Client: The target is the retrovirus-related Pol polyprotein from transposon TNT 1-94 of Triticinae, possibly just one domain of it.

Target sequence: MALRSKLDDIKKLDSSAITYFNKIKVLADTLTSIGRPLSDEEFASYVIKGLDAEYDNLAEAVHNAKPPLPPHELFSRLLFTEQRIEA

Starting minibinder: MSIEELFEKVRKKLERLIKELEKYLDDKELLEIYQQLKVYQKALKDLEKKSKNEGNEEEIESILKFIFELLEKIEKEAKEKIKKYKKKKK

Computed backbone of the complex, before any changes:
Amino acid sequence: MALRSKLDDIKKLDSSAITYFNKIKVLADTLTSIGRPLSDEEFASYVIKGLDAEYDNLAEAVHNAKPPLPPHELFSRLLFTEQRIEA
Amino acid sequence: MSIEELFEKVRKKLERLIKELEKYLDDKELLEIYQQLKVYQKALKDLEKKSKNEGNEEEIESILKFIFELLEKIEKEAKEKIKKYKKKKK
């Protein structure tokens, strides 16, 4: 319960994608350790929820992915998108 | 292991993988892995710069361990794809 509330509150804002992703991953790993693992779809939803409008194309791609993107692929895409925005 | 040693460990593994993959960029899958690793390399460099100013050591350690685990998985997948590539080129 409290862990999912924490997940809802995490926003990337001006932090790096790598730091942001890790904050969510740590909470997701904690959920797994107590027997309540997130599905890939749920994990991706938390990652996308904390992103601003510059990531809308990524969010759309994640929403349409079949099957849902696993965390490592989402990580790569998030980093790639951040670096394109910064360019 | 210190934060600095972890950075060096992750950096060296990234550099080795990138250098190895430079030989196989005509294969689509290996090119994609190469591009992933270049993205990780830039992110790691940026993380290191920020950590010098101020950073939560526990958070940075967590990130570095996660990246290293991903690189081990990527290395295994890359080696399998390189082996497949070499069989096709014979």
């Amino acid at each position: 319960m409290a862990l999912r509330s924490k997940l809802d509150d995490i926003k990337k804002l001006d932090s790096s994608a790598i730091t942001y992703f890790n904050k969510i991953k740590v909470l997701a790993d904690t959920l797994t350790s107590i027997g309540r693992p997130l599905s890939d779809e749920e994990f991706a939803s938390y990652v996308i929820k904390g992103l601003d409008a510059e990531y809308d194309n990524l969010a759309e791609a994640v929403h349409n992915a079949k099957p849902p993107l696993p965390p490592h692929e989402l990580f790569s895409r998030l980093l790639f998108t951040e670096q394109r925005i910064e360019a | 292991m210190s934060i600095e040693e972890l950075f060096e460990k992750v950096r060296k593994k990234l550099e080795r993988l990138i250098k190895e993959l430079e030989k196989y960029l005509d294969d689509k899958e290996l090119l994609e892995i190469y591009q992933q690793l270049k993205v990780y390399q830039k992110a790691l460099k940026d993380l290191e710069k920020k950590s010098k100013n101020e950073g939560n050591e526990e958070e940075i350690e967590s990130i570095l361990k996660f990246i290293f685990e991903l690189l081990e998985k990527i290395e295994k997948e890359a080696k399998e794809k390189i082996k497949k590539y070499k069989k096709k080129k014979k």

Consultant: Every structure and outcome here is computed, not measured.

Client: Does changing the binder's Ser62 to Asn make it a better binder?

Consultant: No, it's predicted to be no different, so Ser62 stays. Serine hydrogen-bonds to the target's Asn22, while asparagine only grazes Asn22 and Val26. That bond seems dispensable here.

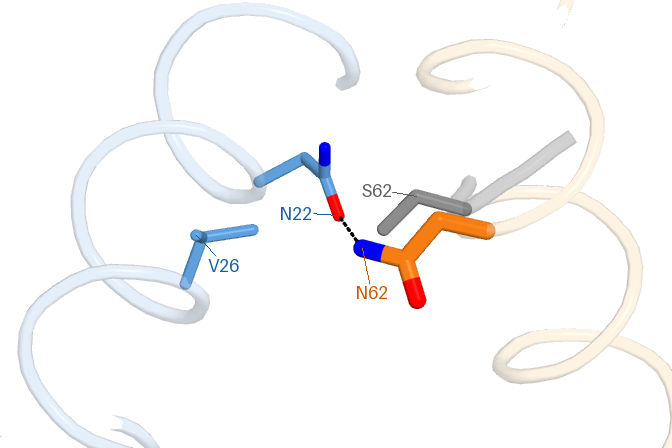
Ser62 to Asn near Asn22 and Val26, with the old side chain gray, the new one orange and target residues blue. These views use one predicted model apiece and draw its polar contacts as dashes; only those that persist from model to model count as bonds in the text.

Client: Suppose someone swaps Ser62 to Lys. Is that an upgrade?

Consultant: No, a large predicted downgrade. Lysine also gives up the bond to the target's Asn22. Since asparagine loses it harmlessly, lysine's length or charge is the likelier problem.

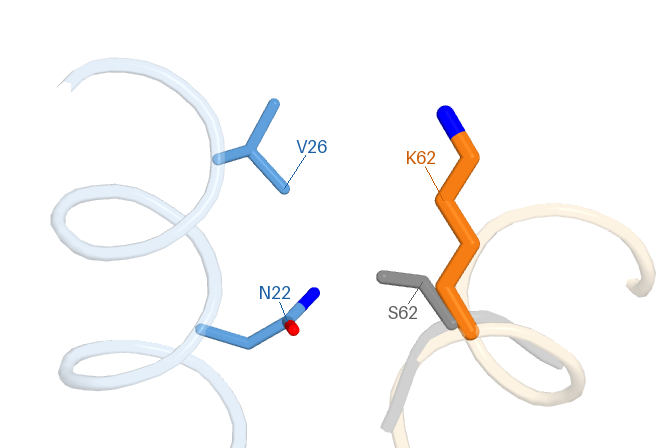
Ser62 to Lys, with the target's Asn22 and Val26.

Client: What happens if we go with Ala43 to Trp and Asp46 to Lys?

Consultant: Predicted binding gets much weaker. In the parent sequence, Ala43 rests against the target's Leu79, and Asp46 sits near the like-charged target Glu86. The variant has no reliable placement. Tryptophan may be too bulky, but the substitutions can't be separated.

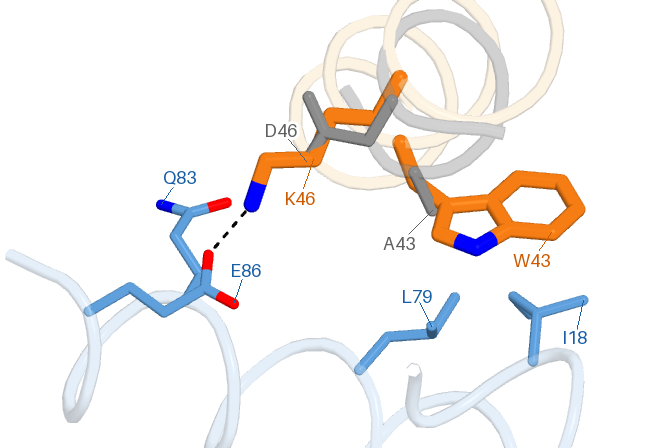
Ala43 to Trp and Asp46 to Lys, with the target's Ile18, Leu79, Gln83 and Glu86.

Client: Does Val39 to Ser make a better binder?

Consultant: No, the prediction is far worse. Valine, on the binder's second helix, nestles against the target's Leu79, Phe80 and Gln83. Serine keeps the backbone hydrogen bond to Gln83 and adds another, but loses the packing, which probably matters more.

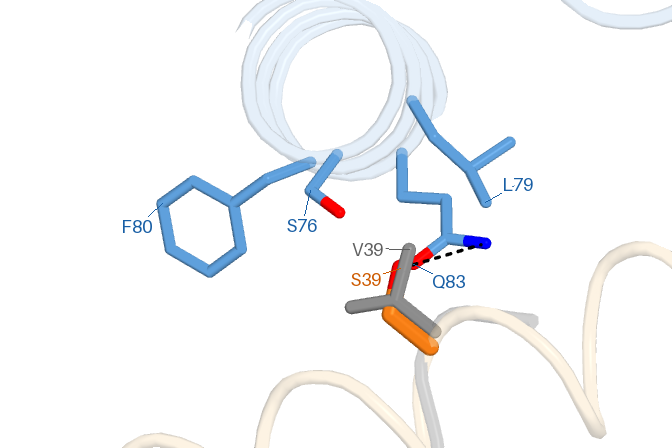
Val39 to Ser, with the target's Leu79, Phe80 and Gln83.

Client: Would Leu47 to Ser with Glu59 to Thr be an upgrade?

Consultant: No, more of a wash in the prediction. Ser47 gives up most of leucine's contact with the target's Ile18. Thr59 makes a backbone hydrogen bond to the target's Asn22, which glutamate only skims. Gains and losses may cancel, and neither substitution is kept.

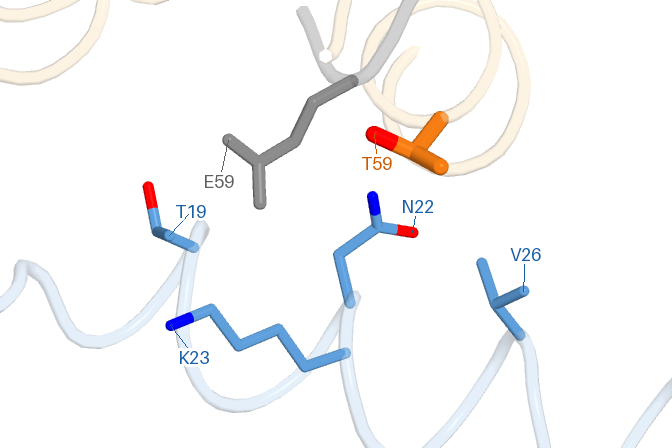
Glu59 to Thr, with the target's Thr19, Asn22, Lys23 and Val26.

Client: What happens with Ile63 to Val and Leu70 to Ile?

Consultant: Nothing really; predicted binding is roughly unchanged, and the parent sequence stands. On the third helix, position 63 still meets the target's Ile18 and Asn22, and position 70 its His72 and Phe75. Both side chains remain branched and hydrophobic, which may suffice.

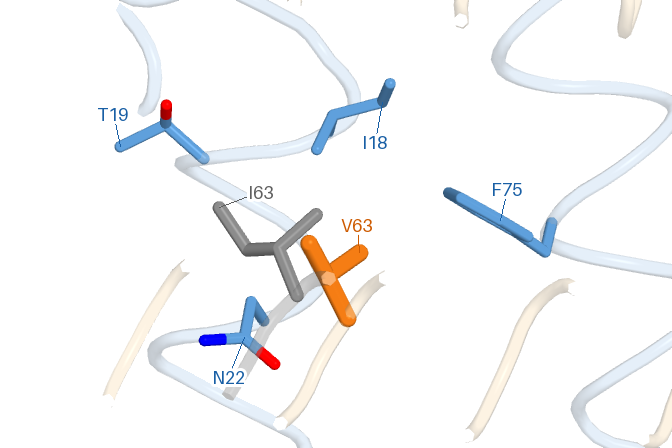
Ile63 to Val, with the target's Ile18, Thr19, Asn22 and Phe75.

Client: Does Leu70 to Ile with Glu77 to Asp make a better binder?

Consultant: Yes, it's predicted to, and both enter the parent sequence. Ile70 keeps leucine's contacts with the target's His72 and Phe75, and neither acid at 77 holds a lasting contact. The binder's Lys73 now reaches His72, while its Ile67 leaves the target's Ile18. Neither substitution can take the credit alone.

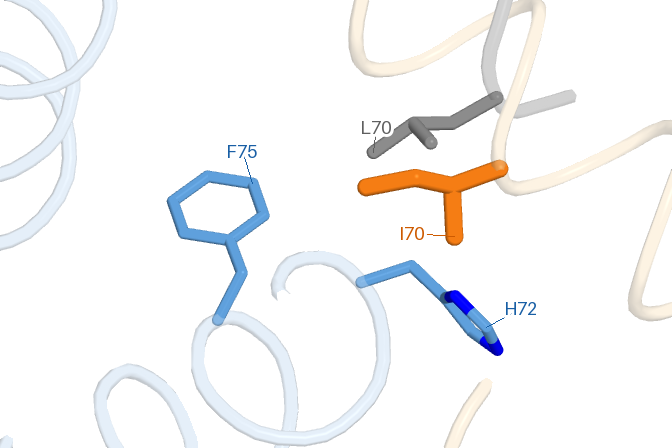
Leu70 to Ile, with the target's His72 and Phe75.

Client: Suppose we swap Tyr40 to Asp and Lys50 to Ala. An upgrade?

Consultant: No, a predicted downgrade. Tyrosine lies against the target's Phe75, Ser76 and Leu79 and hydrogen-bonds to Ser76. The variant docks differently, with Asp40 at the target's Asn22 and Val26, and position 50 moving from near its Ser16 to Ser33. A charge may suit that largely hydrophobic patch poorly, though Ala50 could contribute.

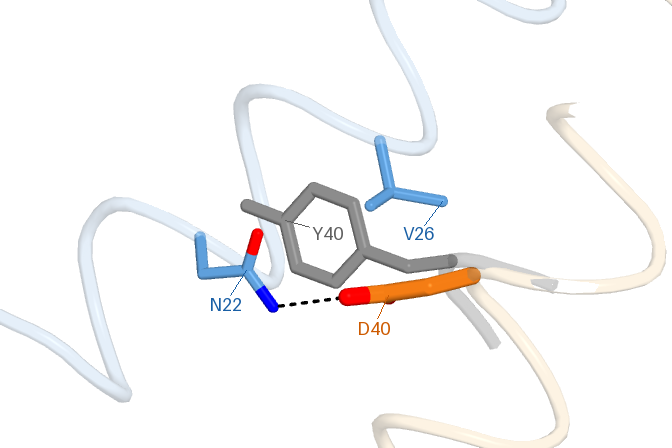
Tyr40 to Asp, with the old binder laid onto the new pose beside the target's Asn22 and Val26.

Client: What happens if we go with Ile63 to Thr?

Consultant: Predicted binding gets much weaker. Threonine still touches the target's Ile18 and Asn22 and even adds a hydrogen bond to Asn22. Similarly sized valine is tolerated in an earlier pair, so I suspect the cost of burying a hydroxyl beside Ile18.

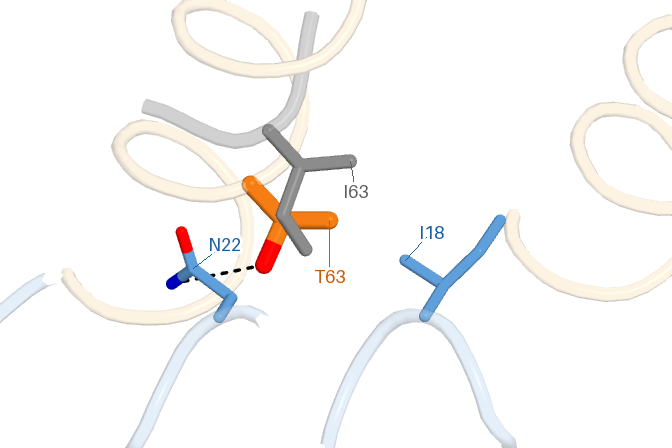
Ile63 to Thr, with the target's Ile18 and Asn22.

Client: Does Phe66 to Met make a better binder?

Consultant: Yes, by the prediction, and Met66 is kept. It retains the ring's contacts with the target's Phe21, Lys25 and Phe75 and adds Asn22, perhaps because a flexible chain fits more closely. The binder's Ile67 regains Ile18 and its Glu69 forms a salt bridge with Lys25, although its Lys42 loses one with the target's Glu86.

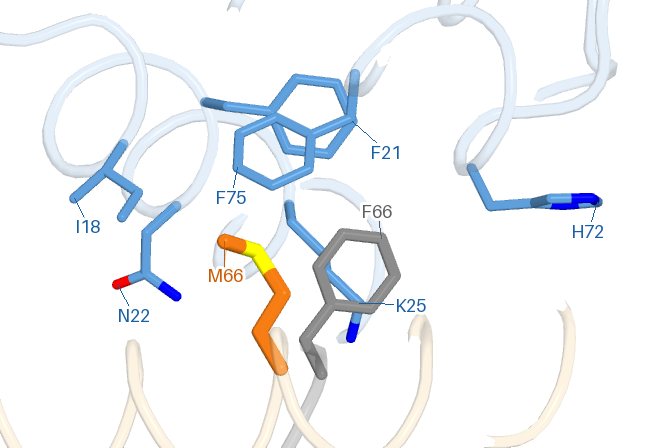
Phe66 to Met, with the target's Phe21, Asn22, Lys25 and Phe75.

Client: Would Val39 to Thr be an upgrade?

Consultant: Yes, a predicted upgrade, and it joins the parent sequence. Threonine keeps valine's packing against the target's Leu79, Phe80 and Gln83, plus the backbone bond. Serine lacks that branched shape, which likely explains their difference. The edge over valine may be indirect: the binder's Ile67 takes over the target's Phe75 from Met66, and Asp77 hydrogen-bonds to the target's His72.

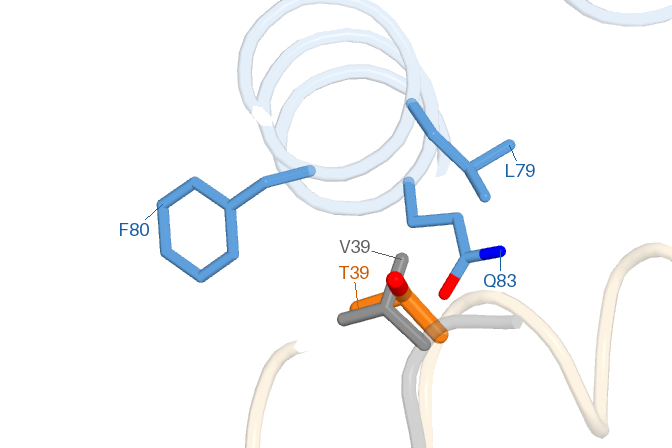
Val39 to Thr, with the target's Leu79, Phe80 and Gln83.

Client: What happens with Gln36 to Ala and Leu47 to Tyr?

Consultant: Predicted binding is roughly unchanged, so neither is kept. Alanine drops glutamine's contact with the target's Ser76, while tyrosine settles against its Ile18, which leucine now only brushes. Either both matter little or they offset each other.

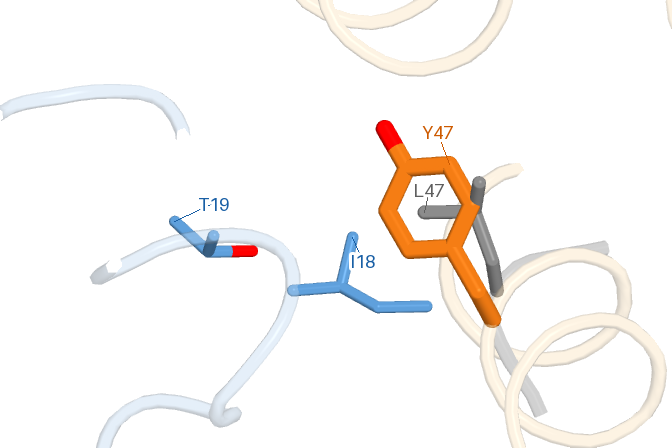
Leu47 to Tyr, with the target's Ile18 and Thr19.

Client: Does Glu59 to Phe make a better binder?

Consultant: No, a far worse one in the prediction. Glutamate lightly touches the target's Thr19, Asn22 and Lys23. The ring presses against Thr19, and the binder's Ile67 loses the target's Phe75. This polar edge may be a poor home for a large hydrophobic group.

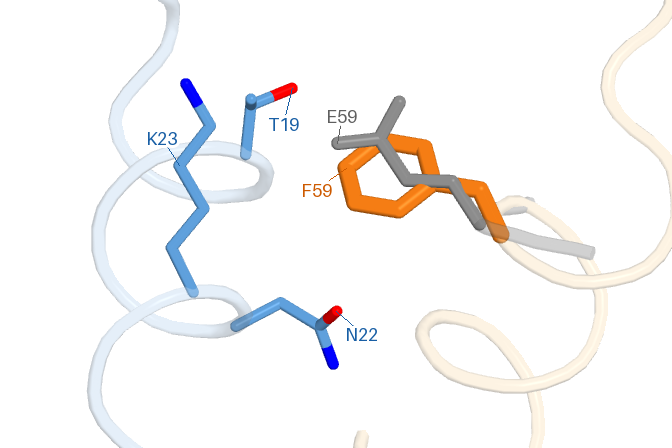
Glu59 to Phe, with the target's Thr19, Asn22 and Lys23.

Client: Suppose someone swaps Gln36 to Ala and Ser62 to Gln. An upgrade?

Consultant: No, a predicted downgrade. Ala36 again leaves the target's Ser76, and Gln62 trades serine's hydrogen bond for glancing contact with its Asn22 and Val26. Ala36 also appears in a neutral pair, so suspicion falls on the longer side chain at 62, without proof.

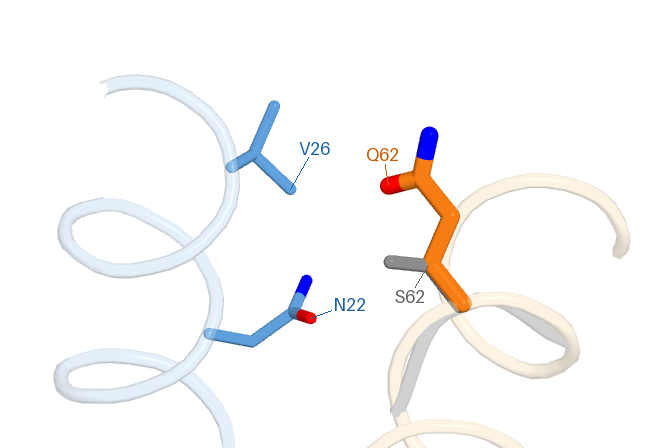
Ser62 to Gln, with the target's Asn22 and Val26.

Client: What happens if we go with Leu47 to Tyr and Glu61 to Lys?

Consultant: Nothing really, in the prediction, and the parent sequence stays. Tyrosine again makes fuller contact with the target's Ile18, while position 61 stays clear of the target with either charge. Extra contact at 47 seems to buy little.

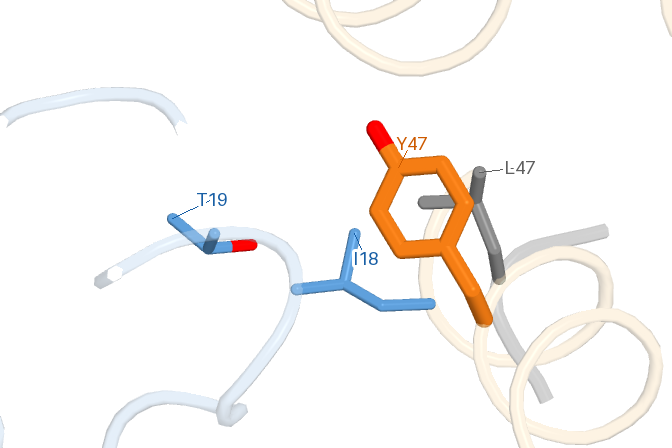
Leu47 to Tyr, with the target's Ile18 and Thr19.

Client: Does Ile63 to Thr with Lys73 to Gly make a better binder?

Consultant: No, it's predicted to be far worse. Thr63 again brings a hydroxyl to the target's Ile18 and Asn22. The binder loses its contacts with the target's His72 at positions 70, 73 and 77. Thr63 is damaging alone in an earlier step, so glycine's share is unclear, though it can loosen a helix.

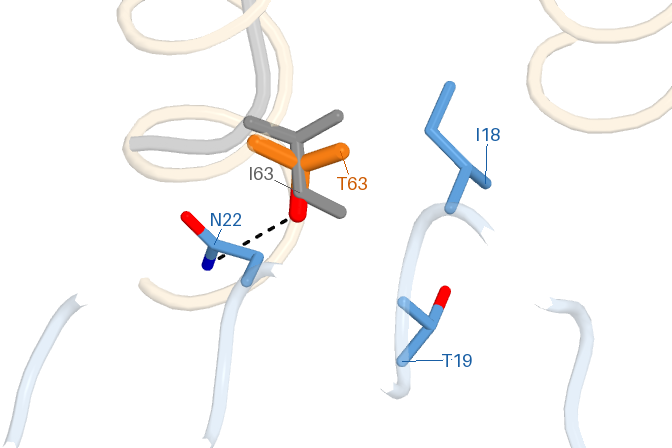
Ile63 to Thr, with the target's Ile18, Thr19 and Asn22.

Client: Would Tyr40 to Asn with Ile74 to Met be an upgrade?

Consultant: No, a predicted wash, and neither is kept. Asparagine loses tyrosine's contact with the target's Leu79 but still touches Phe75 and hydrogen-bonds to Ser76. Met74 leans on the target's His72, which isoleucine hardly reaches, and may compensate. The ring at 40 looks replaceable in this pairing.

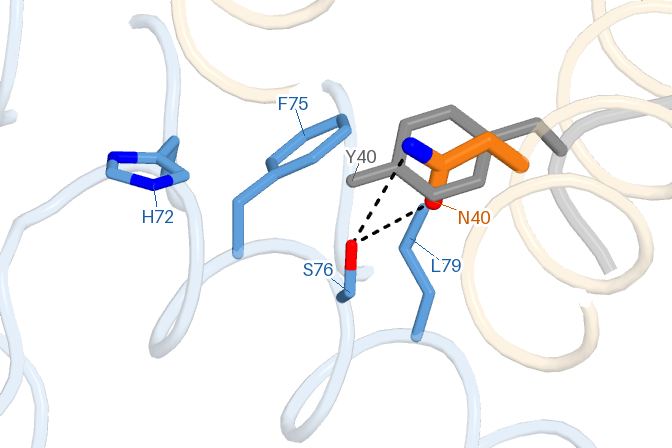
Tyr40 to Asn, with the target's His72, Phe75, Ser76 and Leu79.

Client: What happens with Ser62 to Ile?

Consultant: Predicted binding gets weaker. Isoleucine can't make serine's hydrogen bond and only skims the target's Asn22 and Val26. Taken together, the variants suggest this spot prefers a short, polar side chain.

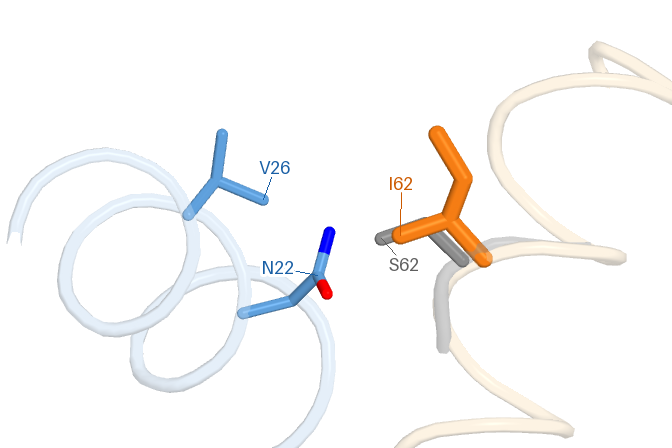
Ser62 to Ile, with the target's Asn22 and Val26.

Client: Does Glu59 to Val make a better binder?

Consultant: No, a worse one by the prediction. Of glutamate's light contacts with the target's Thr19, Asn22 and Lys23, only Asn22 remains. Such small changes explain little, but with phenylalanine also losing and threonine tolerated in a pair, polarity seems to matter here.

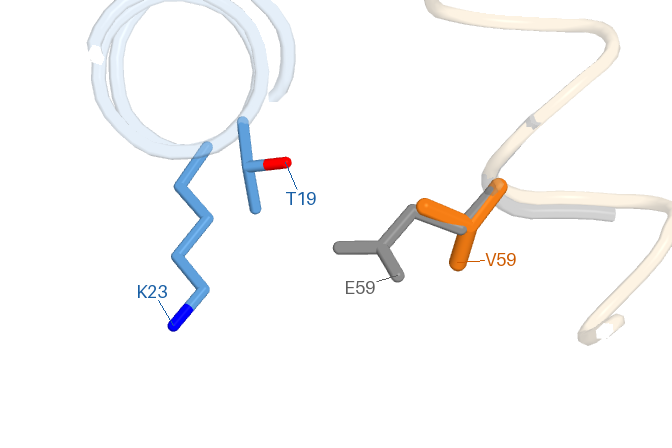
Glu59 to Val, with the target's Thr19 and Lys23.

Client: Which design is best overall?

Consultant: The one carrying Val39 to Thr, Phe66 to Met, Leu70 to Ile and Glu77 to Asp. It is predicted to bind far better than the start, with a confidently modelled interface.

Its sequence is: MSIEELFEKVRKKLERLIKELEKYLDDKELLEIYQQLKTYQKALKDLEKKSKNEGNEEEIESILKMIFEILEKIEKDAKEKIKKYKKKKK

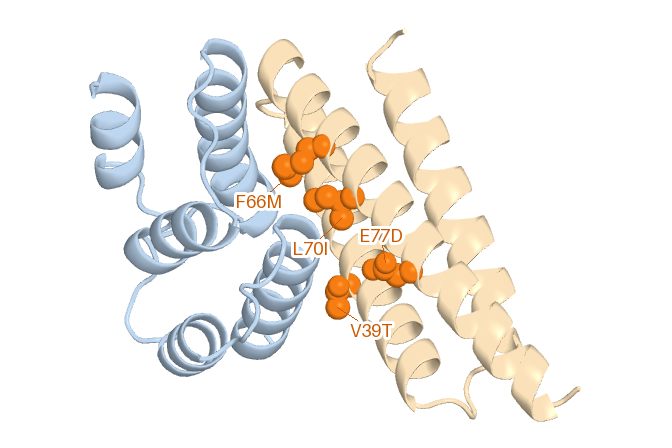
The final complex, with the target pale blue, the binder pale orange and side chains that differ from the start as orange spheres.

Client: So what does this target want from a binder?

Consultant: The predictions favor two binder helices lying against its helical face. On one, position 39 needs a branched side chain, preferably threonine, against the target's Leu79, Phe80 and Gln83. Tyr40, or asparagine alongside Met74, meets the target's Phe75 and Ser76, and small Ala43 sits against Leu79.

On the other helix, they favor a hydrophobic residue at 63 against the target's Ile18, flexible methionine at 66 against its Phe21, Asn22 and Lys25, and isoleucines at 67 and 70 against its Phe75. The binder's Lys73 and Asp77 engage His72, while its Glu69 and Lys42 form salt bridges with Lys25 and Glu86.

They favor keeping binder position 59 polar and 62 short and polar, and avoiding serine at 39 and threonine at 63, where an extra hydrogen bond doesn't seem to repay lost hydrophobic contact. Trp43 with Lys46, and Asp40 with Ala50, are also best avoided, on evidence from the pairs alone.